# A helical minibinder against a fungal thioredoxin

The surface covered by the binder began at thioredoxin's redox-active motif, ran along a helix bearing alanine, proline, isoleucine and lysine side chains, and took in a neighboring loop and the start of another helix. The thioredoxin came from leotiomyceta, and the binder had 63 residues. All structures and binding effects described here were computed, and none was measured.

Target sequence: MSNVVTLKDKAEFDELLKSGRPVAVQAHAEWCGPCKAISPIFEKHSSNTSYSDIVFARFDTDEVADLSQELGIRSIPAFFAFKDGNKVDGVTGANPPALEALLKGLKAPNAEA

Starting binder sequence: MTIKEMFEEAIEKAKDWEDLAEYLGEIMDKIEELKDSDPEKYDEYIDLIDEAWDLFAEKFANQ

Predicted complex (target, then binder):
């Protein structure tokens, strides 16, 4: 079961940031083999109850070029962590331990609140 | 070459995470049609993708 929201434009991304929950975003494209290989891991994390406070999302860098430019994306896959509407972490490349560390960083402070 | 042989080769030949991701991406491309035509087999291969990441992580941790 996957809880990853597909973003179709920058406005949807901006709306997610207003939710007040931490947001983890995957940037990908249909032509990207490494993106396809790591996507099942990202989807698995989205269903992990340890990360239930995190909003998981993805967007296609070709479809949402203005967001891609705003985030400064030079290579994909890329993952971004947002808290209170601000980017707080990022991972470039298909690196499962780095992705997990990004997610753990997002959940830790909110567990006490 | 069989899909399982491709998995074994990917784990053996990959030098880092990005390298493994490229090999696994090629496998994902090969099995893409199975998602519709044989979803049970597709899910089996997705499980192997997850296992490949784990096995490579073990290999990497033992360096």
């Amino acid at each position: 079961m996957s809880n990853v929201v597909t973003l179709k434009d920058k406005a949807e991304f901006d709306e997610l940031l207003k939710s007040g929950r931490p947001v983890a975003v995957q940037a990908h494209a249909e032509w990207c083999g490494p993106c396809k290989a790591i996507s099942p891991i990202f989807e698995k994390h989205s269903s992990n109850t340890s990360y239930s406070d995190i909003v998981f999302a993805r967007f296609d860098t070709d479809e949402v070029a203005d967001l891609s430019q705003e985030l400064g994306i030079r290579s994909i896959p890329a993952f971004f962590a947002f808290k209170d509407g601000n980017k707080v972490d990022g991972v470039t490349g298909a690196n499962p331990p780095a992705l997990e560390a990004l997610l753990k960083g997002l959940k830790a402070p909110n567990a006490e609140a | 070459m069989t899909i399982k042989e491709m998995f074994e080769e990917a784990i053996e030949k990959a030098k880092d995470w990005e390298d493994l991701a490229e090999y696994l991406g090629e496998i994902m491309d090969k099995i893409e049609e199975l998602k519709d035509s044989d979803p049970e087999k597709y899910d089996e291969y997705i499980d192997l993708i997850d296992e490949a990441w784990d096995l490579f992580a073990e290999k990497f941790a033992n360096q």

At the start, the binder's second helix laid W17 against target N95, P96 and P97, A21 and E22 against target P34, and M28 against target K36 and A37. Binder D29 and E32 formed salt bridges with target K36. From the third helix, I46 rested on target P40, D50 paired with target K44, and W53 lay among target A37, I38, I41 and P96, hydrogen bonding to the A37 backbone.

Each candidate was built on the best design so far, called the reference, and compared with it. Replacements always name binder residues.

## The second helix, facing target P34 and K36

The first candidate, E22->K, left predicted affinity about the same. Glutamate had rested against target P34, whereas lysine only grazed it. Neither the reversed charge nor the looser contact seemed to matter much, and the starting design remained the reference.

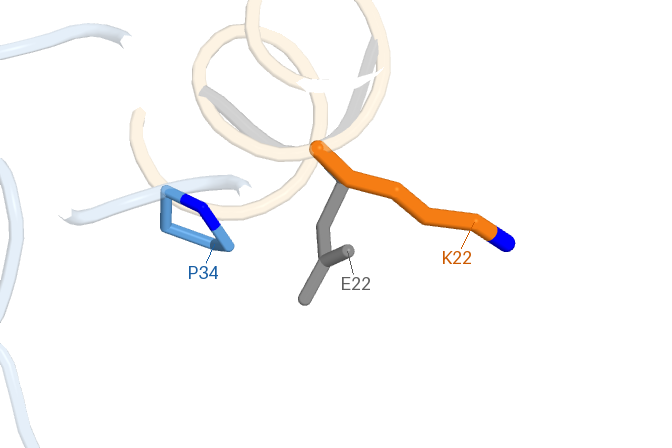
E22->K beside target P34, with the old side chain in gray, the new one in orange and the target in blue. The close-ups each come from a single predicted structure, whose polar contacts are dashed; only those that persist from model to model count as bonds in the text.

With E22->I, predicted affinity again hardly moved. A hydrocarbon side chain might seem a natural partner for a proline ring, but isoleucine, too, only brushed target P34. Glutamate stayed.

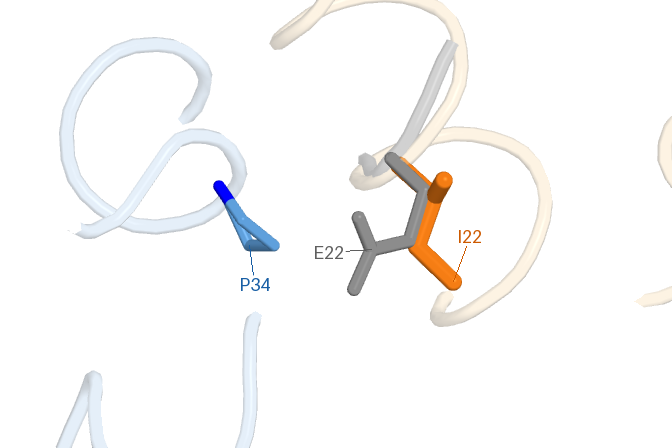
E22->I beside target P34.

G25->V/E32->D/D50->F was predicted to impair binding severely. Binder G25 had sat at the edge of target G33 and A37, while E32 and D50 had paired with target K36 and K44. The candidate had no reliable bound arrangement, so its new contacts could not be read. Crowding by valine or phenylalanine and the shorter reach of aspartate were all possible causes.

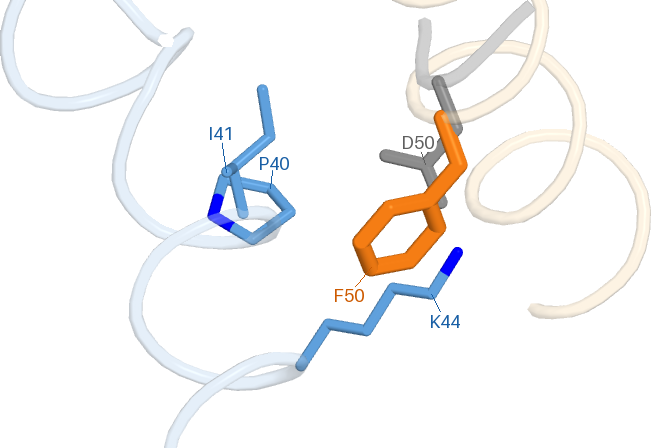
D50->F with target P40, I41 and K44.

Predicted affinity fell steeply with L24->M/M28->Q/E32->I, and this complex could not be modelled with confidence either. Binder L24 had skimmed target A37, M28 had lain against target K36 and A37, and E32 had paired with that lysine. Making a packing residue polar while removing a charge may have been costly, but the effects could not be separated. Both triple candidates were set aside.

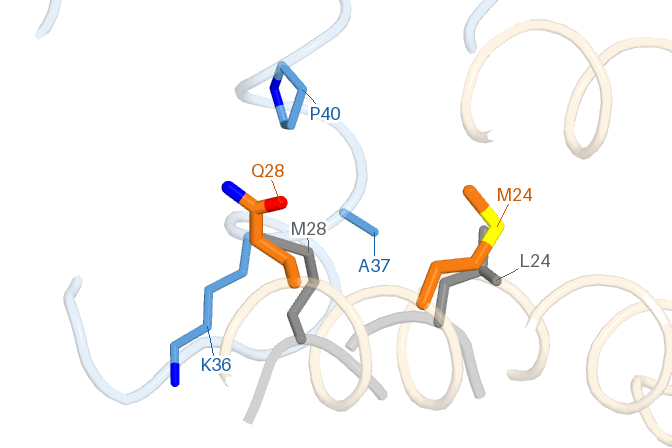
M28->Q and L24->M with target K36, A37 and P40.

D29->A was expected to leave affinity essentially unchanged. Aspartate's salt bridge to target K36 disappeared, and alanine made no lasting contact. The bridge apparently contributed little, as is common for charge pairs exposed to water. The reference kept D29.

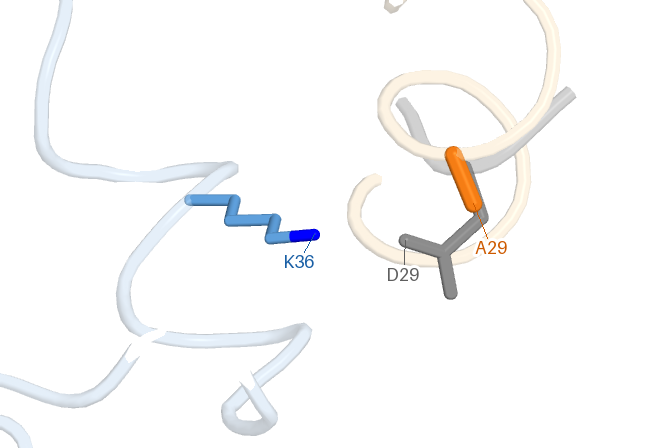
D29->A near target K36.

## The third helix and the patch around target I41

D50->I was predicted to improve binding greatly. Aspartate had offered a salt bridge to target K44, whereas isoleucine nestled against target P40, I41 and K44. A lysine has a hydrocarbon stem beneath its charge, and here that stem probably formed one nonpolar patch with the proline and isoleucine. Covering the patch seemed worth more than pairing the charge. This candidate became the reference.

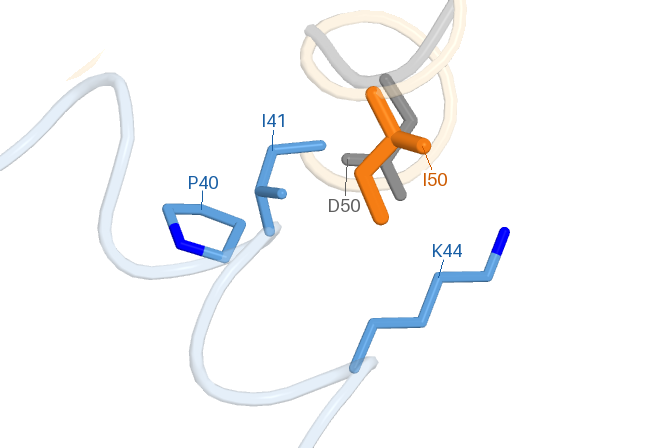
D50->I with target P40, I41 and K44.

A21->G/I49->V/W53->M brought a large fall in predicted affinity. Glycine gave up alanine's close fit on target P34, only skirting G33, P34 and A37, while valine settled on target A37, which I49 had merely brushed. Methionine still reached target A37, I38, I41 and P96 but lacked tryptophan's hydrogen bond to the A37 backbone, and binder I50 lost its contact with target P40. Losing the rigid ring and its donor was a plausible cause, though not an isolated one. The reference stood.

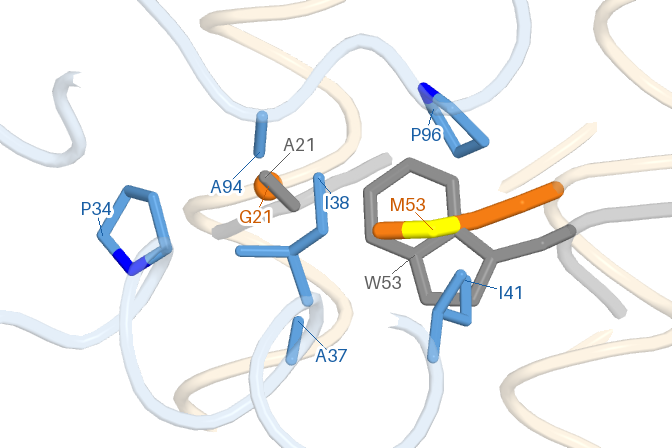
W53->M and A21->G with target P34, A37, I38, I41, A94 and P96.

## Target N95 to P97 and the margins of the site

Predicted affinity rose with W17->F/D54->E/F56->K. Phenylalanine lay on target N95, P96 and P97, as tryptophan had. Binder D54 had made no stable contact, but the longer glutamate reached target K44, giving it a salt bridge alongside the packing of binder I50. Position 56 stayed clear of the target before and after. The new bridge may have helped, although no replacement could claim the gain alone, and all three entered the reference.

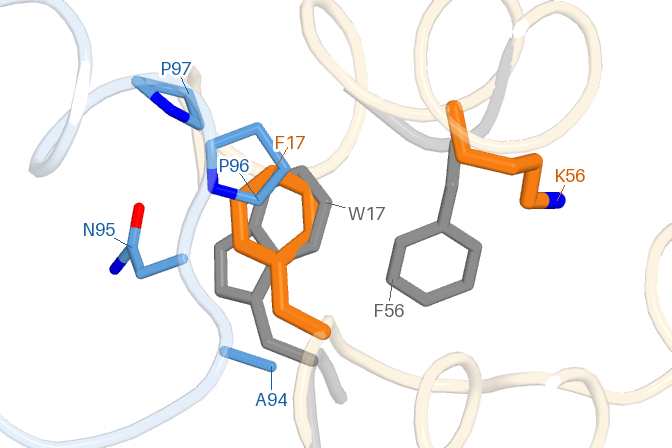
W17->F and F56->K with target A94, N95, P96 and P97.

F17->Y was expected to reduce affinity and was not kept. Tyrosine met the same target residues, N95, P96 and P97, so the contacts did not explain the loss. Its hydroxyl may have been poorly accommodated beside the prolines.

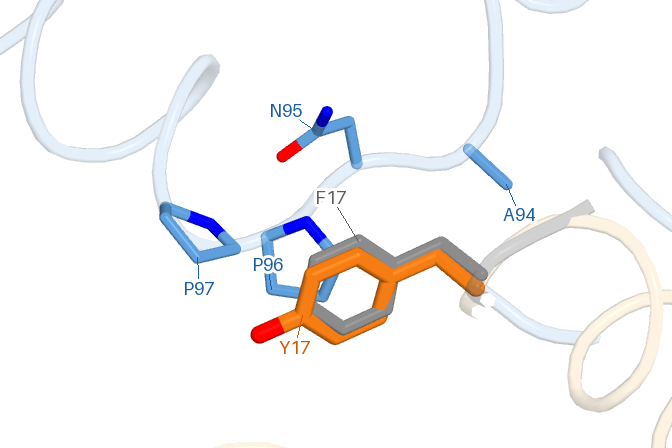
F17->Y with target A94, N95, P96 and P97.

I49->V alone made no appreciable difference to predicted affinity. Both side chains stayed at the fringe of target A37 and P40, suggesting that this replacement had not driven the earlier loss with A21->G/I49->V/W53->M. Isoleucine was retained.

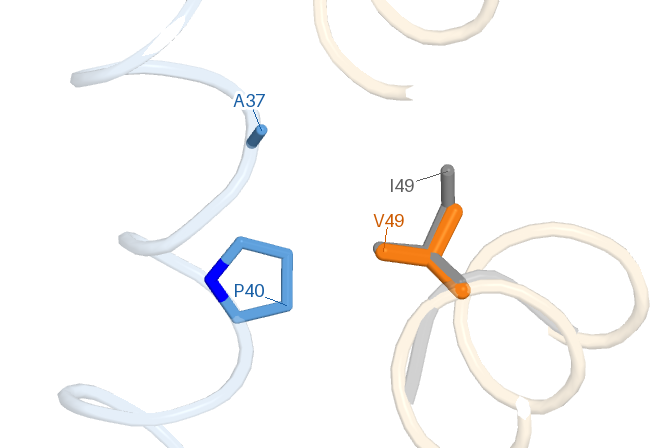
I49->V near target A37 and P40.

## The hollow between target A37 and P96

W53->N was predicted to impair binding sharply. In the reference, tryptophan spanned target A37, I38, I41, A94 and P96. Asparagine preserved the hydrogen bond to the A37 backbone but packed only against I41 and P96, and a new contact between binder L24 and target A37 did not compensate. The hydrogen bond was evidently not enough without the broad ring, so tryptophan stayed.

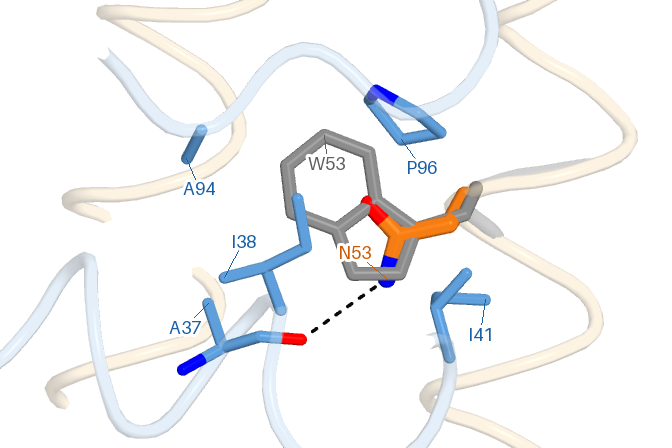
W53->N with target A37, I38, I41, A94 and P96.

Predicted affinity also dropped far below the reference with M1->P/D16->T/W53->N. Binder positions 1 and 16, both in loops, made no persistent target contact in either form. Asparagine again kept the hydrogen bond with reduced packing, and binder I50 slipped off target K44. Since W53->N alone had produced a large loss, it was the likely cause here.

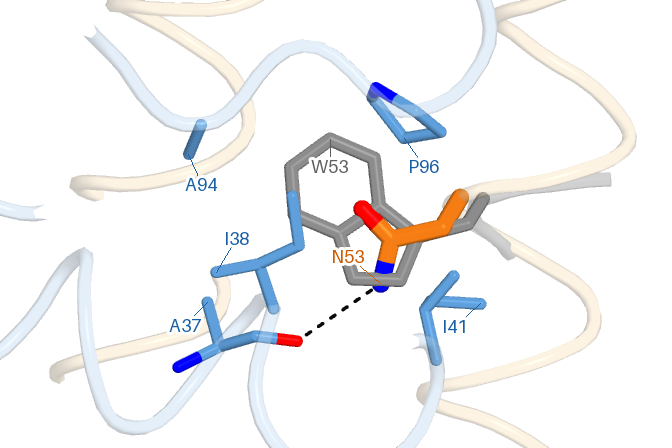
W53->N, from M1->P/D16->T/W53->N, with target A37, I38, I41, A94 and P96.

E33->K/Y45->V/W53->N was expected to reduce affinity greatly. Binder positions 33 and 45 remained out of contact. This time asparagine lost the hydrogen bond as well, retaining only target I41 and P96, while binder I50 parted from target I41. The tryptophan may thus have helped seat its neighbor.

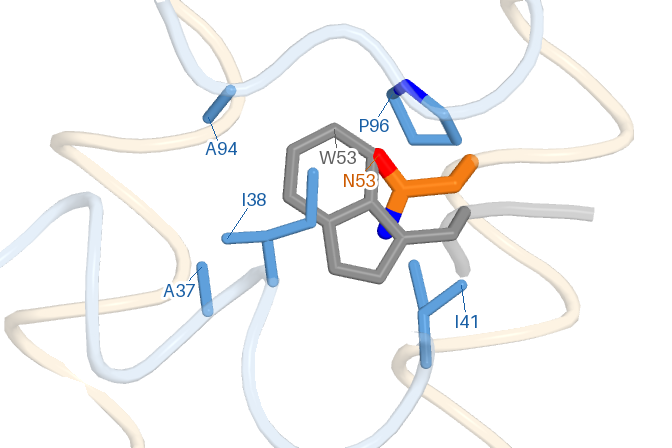
W53->N, from E33->K/Y45->V/W53->N, with target A37, I38, I41, A94 and P96.

With E26->R/W53->N/F60->L, predicted affinity fell clearly, though less steeply. Binder positions 26 and 60 did not engage the target before or after. Asparagine again held only target I41 and P96, and binder I50 again lost target I41, leaving the milder decline unexplained. None of the asparagine candidates was carried forward.

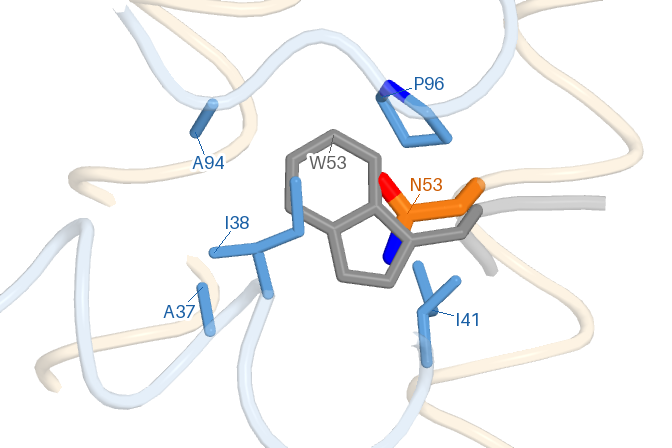
W53->N, from E26->R/W53->N/F60->L, with target A37, I38, I41, A94 and P96.

## Along the face of the second helix

For A21->G/E22->I/E32->L, predicted affinity held roughly steady, and the reference was unchanged. Glycine and isoleucine both loosened the contact with target P34. Binder E32 by then only grazed target K36, as did leucine. This edge appeared tolerant, which pointed further toward W53->M as the source of the loss in the earlier candidate containing G21.

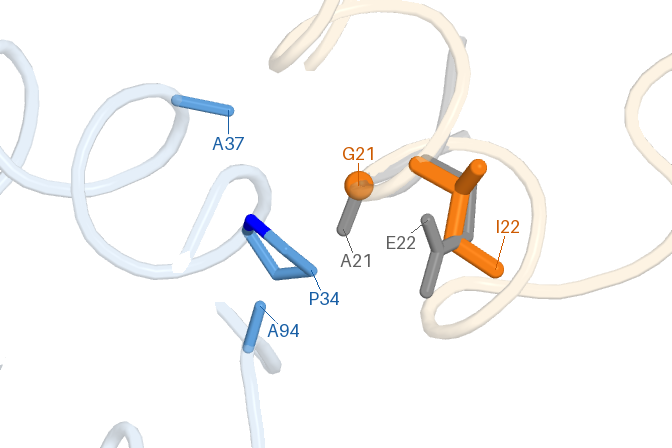
A21->G and E22->I with target P34, A37 and A94.

F17->W/G25->M/I46->M was predicted to impair binding heavily and was dropped. Tryptophan covered target N95, P96 and P97 as phenylalanine had, and M46 took over I46's contact with target P40. M25 pressed on target G33, which glycine had scarcely reached, and binder E22 lost target P34. Added bulk at position 25 may have wedged the helices apart, consistent with the earlier G25->V candidate, but neither replacement was tested alone.

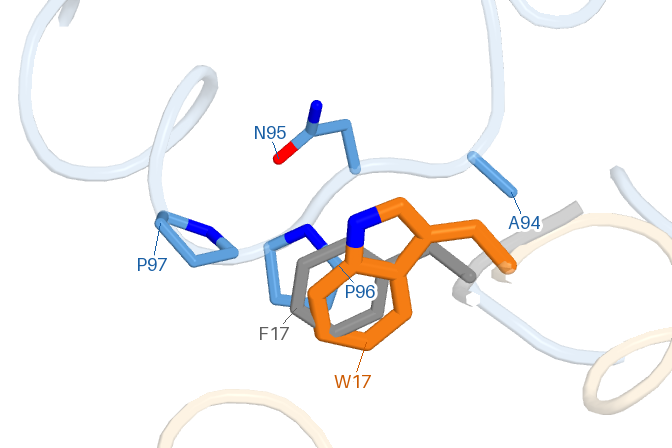
F17->W with target A94, N95, P96 and P97.

Predicted affinity fell a long way with L24->I/M28->V/W53->H. I24 sat more closely on target A37 than leucine had, while V28 kept methionine's contact with target P40 but lost K36. Histidine retained only target P96 and made no hydrogen bond to A37. Elsewhere, binder F17 lost target P96, I50 lost target P40, and E54 lost its bridge to target K44.

New salt bridges joined binder K35 to target E43 and binder D43 to target K44, and binder I46 met that lysine too. The binder seemed to have shifted, perhaps because the smaller ring underfilled the hollow, and the reference was kept.

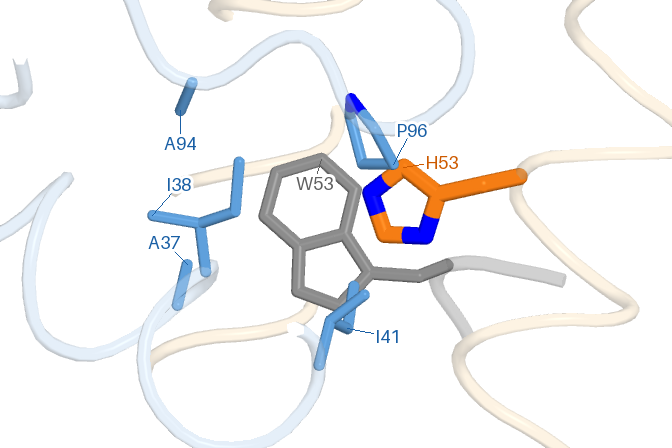
W53->H with target A37, I38, I41, A94 and P96.

## What this surface asked of a binder

The best design carried W17->F/D50->I/D54->E/F56->K. Its interface was modelled with confidence, and its predicted affinity was far above that of the start.

Final binder sequence: MTIKEMFEEAIEKAKDFEDLAEYLGEIMDKIEELKDSDPEKYDEYIDLIIEAWELKAEKFANQ

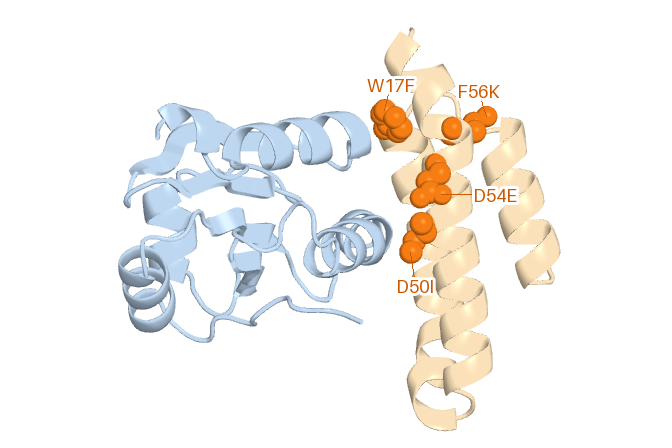
The final complex, with the target in pale blue, the binder in pale orange and side chains that differ from the start as orange spheres.

The predictions favored a nonpolar center built on binder positions 53 and 50. Tryptophan at 53 filled the hollow formed by target A37, I38, I41, A94 and P96 and hydrogen bonded to the A37 backbone. Isoleucine at 50 covered target P40, I41 and K44, and was much preferred to aspartate.

Around that center, they favored phenylalanine over tyrosine at binder position 17, against target N95 to P97. Glutamate at 54, reaching target K44, and the nonpolar M28 and I46, resting on target P40, belonged to the best design, although their individual contributions were not isolated. Binder positions 21, 22, 29, 32 and 49 tolerated at least some change.

Above all, the predictions argued against a smaller side chain at binder position 53, and more tentatively against bulk at 25. They favored keeping the nonpolar patch covered and leaving charge pairs to the rim.